# Designing a nanobody against PduA

The target is the propanediol utilization polyhedral body protein PduA from the Klebsiella/Raoultella group.

Target sequence: MKSLGVIETRGLVAAVQAVDAACKSAGVSCIGYRKVGSGLVSVCFEGEISAIHTAIERGVAVAALIDPQVKSLTIARPERSVVDALSTLKGRPPRAERCRAA

Starting nanobody, numbered sequentially along the chain: QVQLQESGGGSVQAGGSLKLSCAASGRTSYISVYGWFRQAPGQDREFVATIILHHLTFYADSVKGRFTISRDNAKNTGYLQMNSLKPEDTAVYYCAANTPSTVGGLNGYDYWGQGTQVTVSS

All structures and outcomes here are computed predictions, and none has been verified by experiment.

## The three CDR loops

How does L53N+L106M compare with the starting nanobody? The mutant is disfavored by the calculation. It changes one leucine in CDR2 and one in CDR3, but neither version has a reliable placement on PduA, so contacts cannot explain the difference. The start remains the working design.

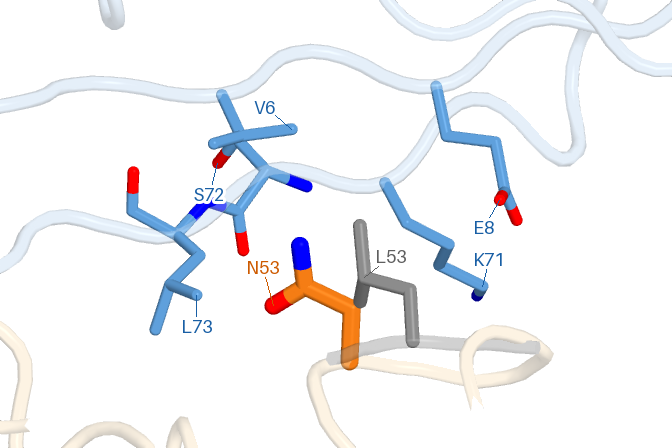
L53N near target V6, E8 and K71–L73, with the old side chain gray, the new one orange and target residues blue. In every panel, a dashed line is a polar contact in that particular model; the discussion ignores those that don't recur across predictions.

What about S32G+T102L? Predicted affinity is essentially unchanged. Removing a CDR1 side chain and making a CDR3 position more hydrophobic leaves the binding mode just as uncertain, and neither mutation is kept.

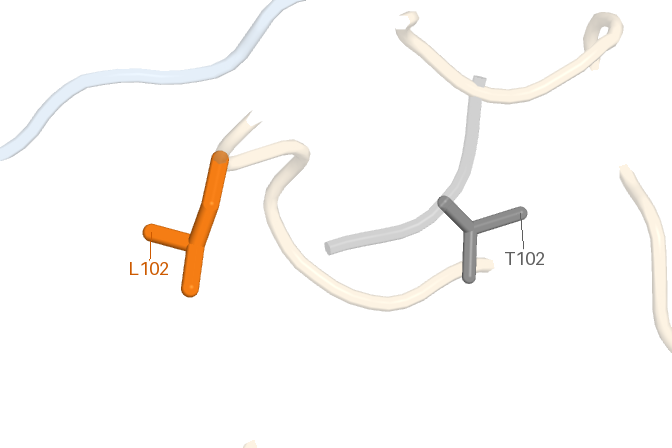
T102L in superposed models, with no target residue close enough to draw.

What does H54D+H55S do in CDR2? Predicted affinity is higher, and this mutant becomes the working design. A definite binding mode now appears. Both new residues hydrogen-bond to target E8 through backbone contacts. D54 forms a salt bridge with target K71, while S55 makes another hydrogen bond to E8 and rests against target V36. Small polar side chains seem to suit this charged patch, even though D54 lies near the like charge of E8.

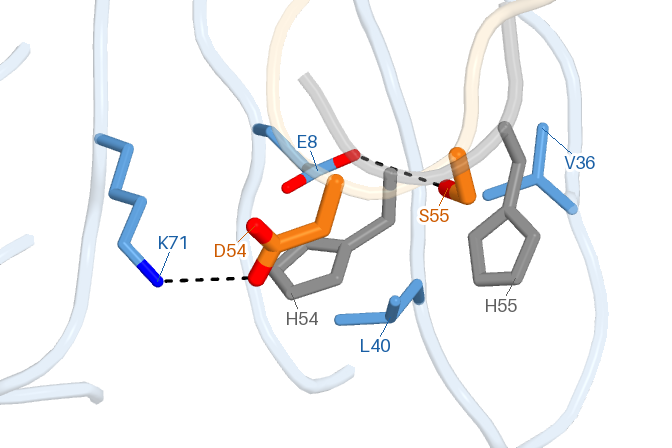
H54D+H55S with target E8, V36, L40 and K71.

How does T102I+N107R fare in CDR3? It is inferior by the score and is dropped. Previously, T102 had no consistent contact and N107 only grazed target A76 and R77. The mutant cannot be placed reliably, a loss those sparse contacts do not explain.

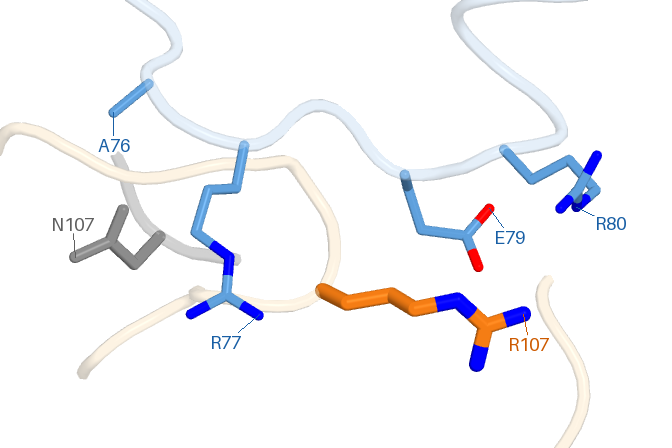
N107R superposed on the earlier pose, beside target A76, R77, E79 and R80.

## CDR2, CDR3 and the target's strands

What follows from I52L+S55T? The calculation disfavors this mutant, so the working design stands. Binder position 52 switches its packing from target V6 to L73. T55 retains the bonds to target E8 and adds a hydrogen bond to S42 and packing on L40. More contacts need not mean a better fit: threonine's extra methyl may be awkward here, though the pair does not isolate it.

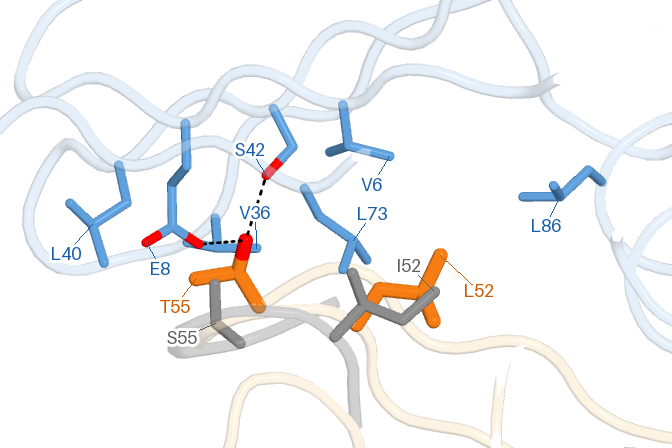
I52L+S55T with target V6, E8, V36, L40, S42 and L73.

And if the pairing is I52L+G104D? This mutant is favored by the calculation, and both mutations are carried forward. L52 again packs on target L73. Where G104 merely brushed the surface, D104 forms a salt bridge with target R77.

The nanobody also shifts. Its F47 leaves target S81, but S101 gains a backbone-to-backbone hydrogen bond with target T74, T102 packs on that same threonine, and V103 meets target L73. CDR3 now lies along a target strand, plausibly helped by the new charge pair.

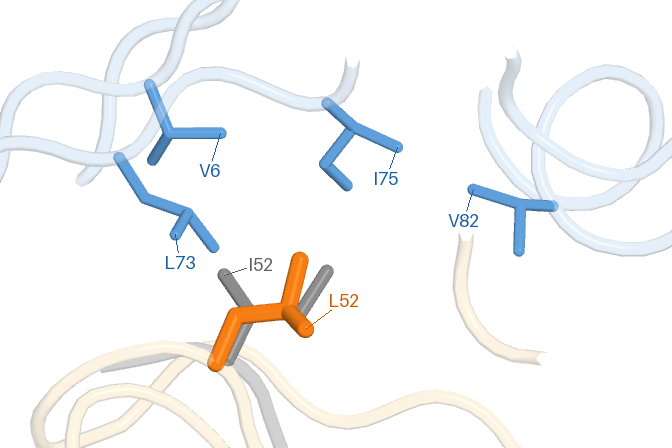
I52L with target V6, L73, I75 and V82.

How is L52W+L56K received? Predicted affinity is much lower, and the mutant is discarded. The binder's leucines had packed on target L73 and R34, respectively, and now no dependable pose emerges. Tryptophan may be too large for the first site, while lysine would bring a positive charge close to an arginine.

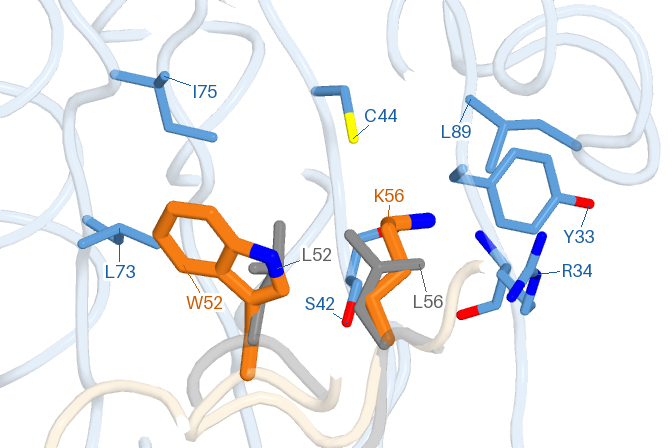
L52W+L56K superposed on the earlier pose, near target R34, S42, C44, L73 and I75.

What is the effect of D104G+G105A? The result is inferior by the score, so D104 and G105 stay. The salt bridge to target R77 disappears, and both new residues only skim the surface. Binder S101 and V103 also lose their backbone bonds to target T74, which new packing of F58 on target L89 apparently cannot offset. This fits the idea that D104 helps hold CDR3 against the strand, although A105 may share the blame.

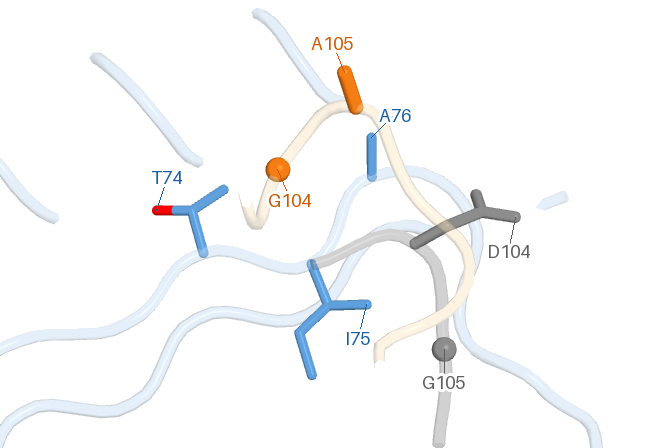
D104G+G105A in superposed models, beside target T74, I75 and A76.

## Helix contacts and the rim

Where does L56W+F58M leave the design? The calculation strongly disfavors it, and it is set aside. L56 had rested on target R34, and F58 on the helix residues A85 and L86. The mutant has no trustworthy placement. Both replacements are hydrophobic, so shape is the likelier problem, perhaps the bulk of tryptophan.

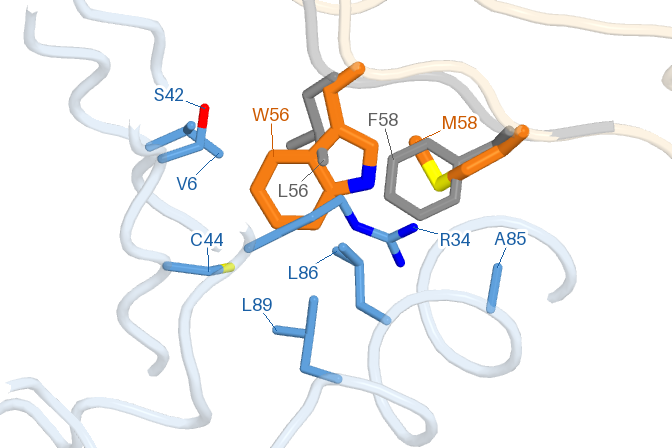
L56W+F58M with target V6, R34, S42, A85, L86 and L89.

What comes of Y34W+G108E? Predicted affinity is higher, making this the new working design. Neither position, one in CDR1 and one in CDR3, touches PduA consistently before or after. The contacts offer no explanation, though an indirect effect on loop shape is possible.

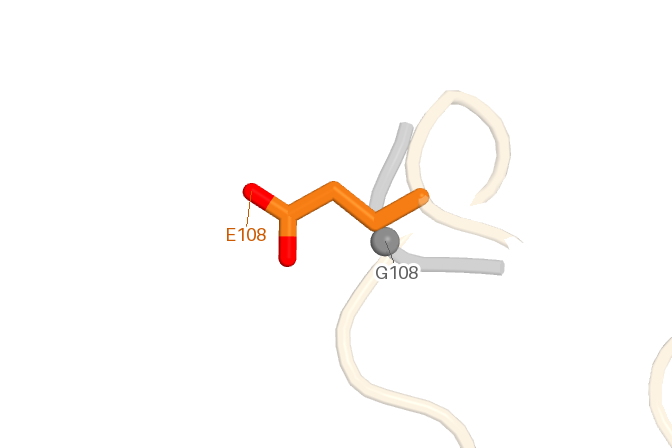
G108E, with no target residue near enough to be shown.

How does S101N+T102D perform? It is disfavored by the calculation and is not retained. N101 preserves the backbone bond to target T74. D102 still packs on T74, but hydrogen-bonds to target H53 where threonine had packed against it. The cost of stripping water from more polar side chains may outweigh that new bond.

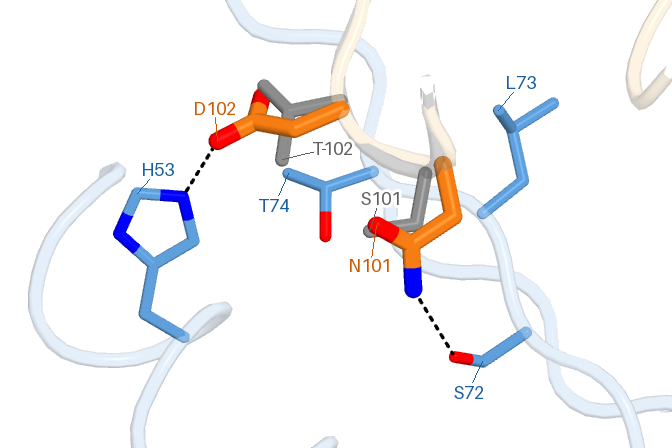
S101N+T102D with target H53, S72, L73 and T74.

## The center and flank of CDR2

What happens with L53V+D54G? Predicted affinity is far lower, and the working design is unchanged. Binder L53 had reached target V6, E8, K71, S72 and L73, while D54 paired with K71. With a shorter side chain at one position and none at the other, the pose becomes uncertain. Losing both the packing and the salt bridge is a plausible cause.

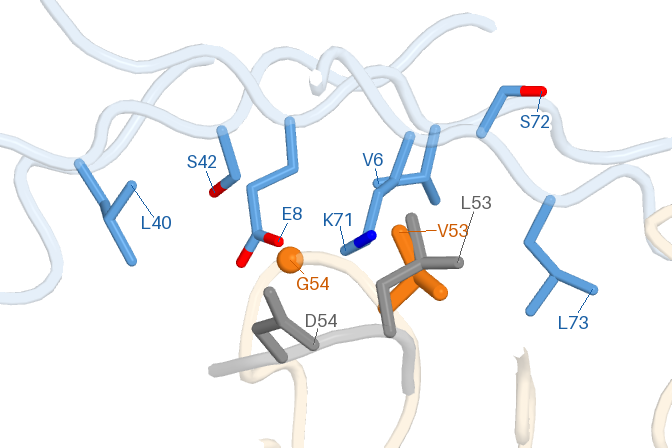
L53V+D54G with target V6, E8, K71, S72 and L73.

How about L53Y+T57E? This mutant is greatly inferior by the score and is also left behind. No reliable pose remains to show L53's former packing or T57's backbone hydrogen bond to target R34. Asparagine, valine and tyrosine at binder position 53 have each appeared in lower-scoring pairs. That suggests leucine's size and shape suit the site, although none was tested alone.

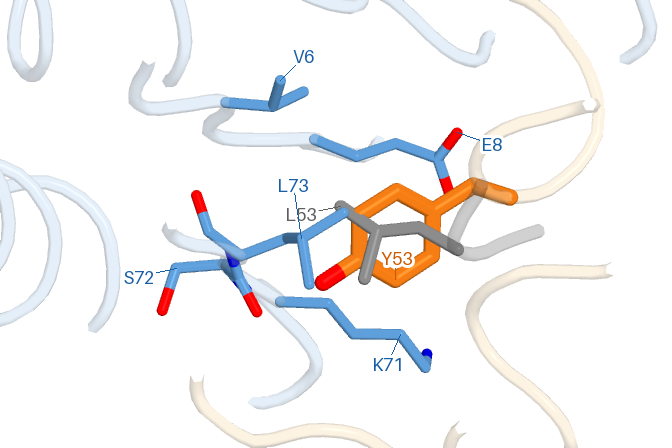
L53Y with target V6, E8, K71, S72 and L73.

What does the calculation make of F58I+G105S? It favors the mutant, which takes over as the working design. I58 covers target A85 and L86 as phenylalanine did, so this helix patch does not appear to require an aromatic ring. S105, like glycine before it, makes only glancing contact with target I75 and R77. These small differences do not reveal which mutation helps.

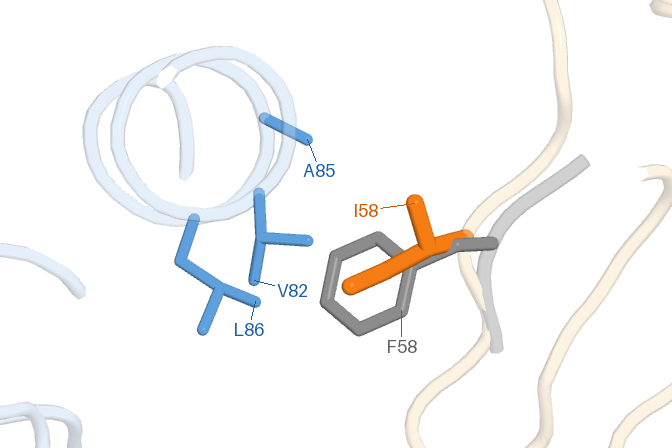
F58I with target V82, A85 and L86.

## The charged patches and their neighbors

What does D54R+L106S bring? Predicted affinity is sharply lower, so both mutations are rejected. R54 forms a salt bridge with target E8, but gives up the one with K71 and approaches the positive target R10. S106 loses leucine's packing on target I75 and V82.

The pose moves, bringing binder F37 and F47 onto the target while S55 loses a hydrogen bond to target E8 and L56 leaves target L86. The new salt bridge seems a poor exchange for the lost charge pair and hydrophobic packing.

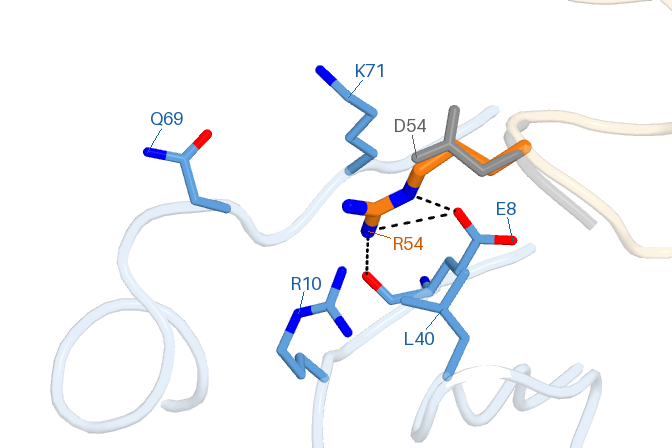
D54R with target E8, R10, L40 and K71.

How does D54W+D104W compare? It is heavily disfavored by the calculation, and both aspartates stay. W54 packs on target E8 and L40, and W104 on target L73, I75 and V82, but the salt bridges to K71 and R77 are gone. Binder S55 also loses its backbone bond to target E8. Added hydrophobic bulk appears unable to replace the charge pairs.

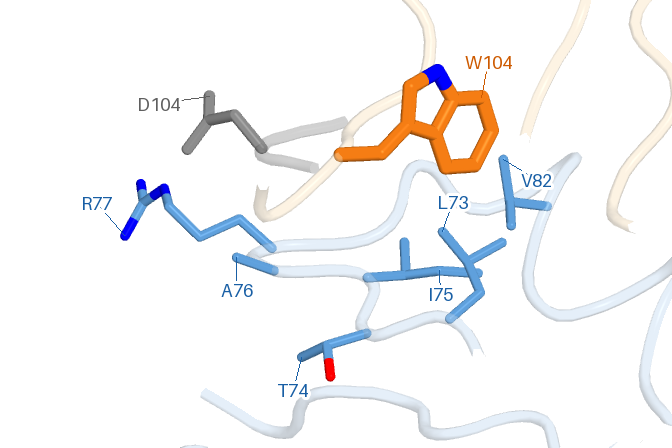
D104W with target L73–R77 and V82.

What changes with I58V+N107L? The score is about level, so the working design holds. V58 packs on target V82 in place of A85 and L86. L107 still rests on target E79, with a backbone hydrogen bond replacing asparagine's hydrogen bond. Both positions may be tolerant, or the two effects may cancel.

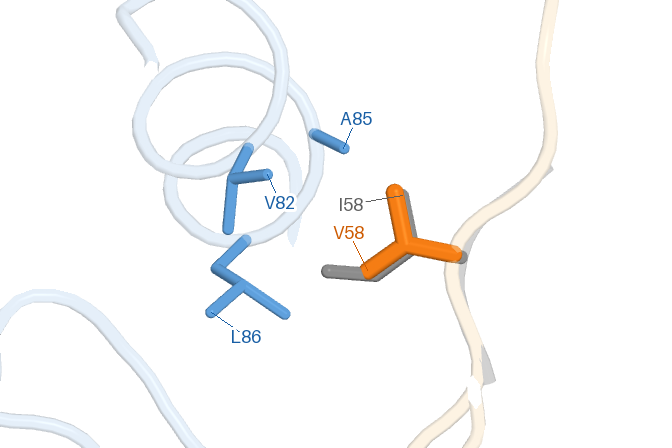
I58V with target V82, A85 and L86.

What is the outcome of P100R+N107R? The mutant is superior by the score, and both mutations are kept. R100 only grazes target L73, as proline did. R107 packs on target E79 and makes a backbone hydrogen bond to it. A positive charge may suit this acidic neighbor, but no salt bridge is modelled. N107R was disfavored earlier alongside T102I, so its partner mutation or the surrounding design probably matters.

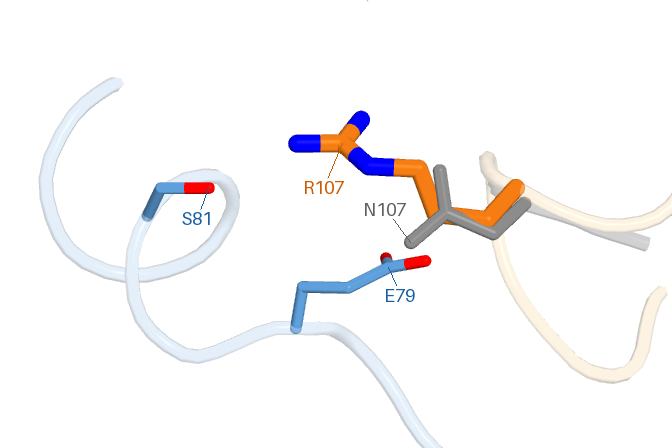
N107R with target E79 and S81.

## The whole interface

This last working design is the best overall, with a confidently modelled interface and much higher predicted affinity than the start. It carries Y34W+I52L+H54D+H55S+F58I+P100R+G104D+G105S+N107R+G108E.

Final sequence: QVQLQESGGGSVQAGGSLKLSCAASGRTSYISVWGWFRQAPGQDREFVATILLDSLTIYADSVKGRFTISRDNAKNTGYLQMNSLKPEDTAVYYCAANTRSTVDSLREYDYWGQGTQVTVSS

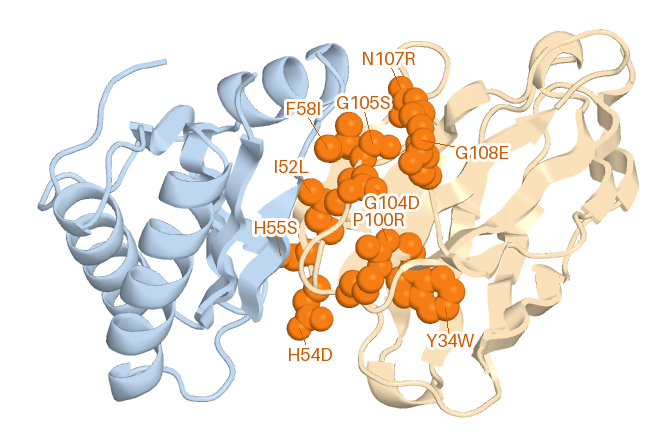
The final complex, with the target pale blue, the nanobody pale orange and side chains that differ from the start as orange spheres.

The predictions favor medium-sized aliphatic side chains over PduA's hydrophobic surface. Binder L52 and L53 meet target L73, L56 reaches target V6, R34 and L86, I58 covers target A85 and L86, and L106 sits on target I75 and V82.

Around that core, they favor aspartates at binder positions 54 and 104, paired with target K71 and R77, and a small serine at 55 bonded to target E8. Backbone hydrogen bonds join binder S101, V103 and D104 to target T74, A76 and R77, while binder residues 105–107 hydrogen-bond to target E79.

The calculation disfavors mutants that put aromatic bulk at binder positions 52–54 or 56, remove either aspartate, place a positive charge at 54 or 56, or shorten L53 or L106. Because every mutant changed two residues, these preferences are inferences from pairs.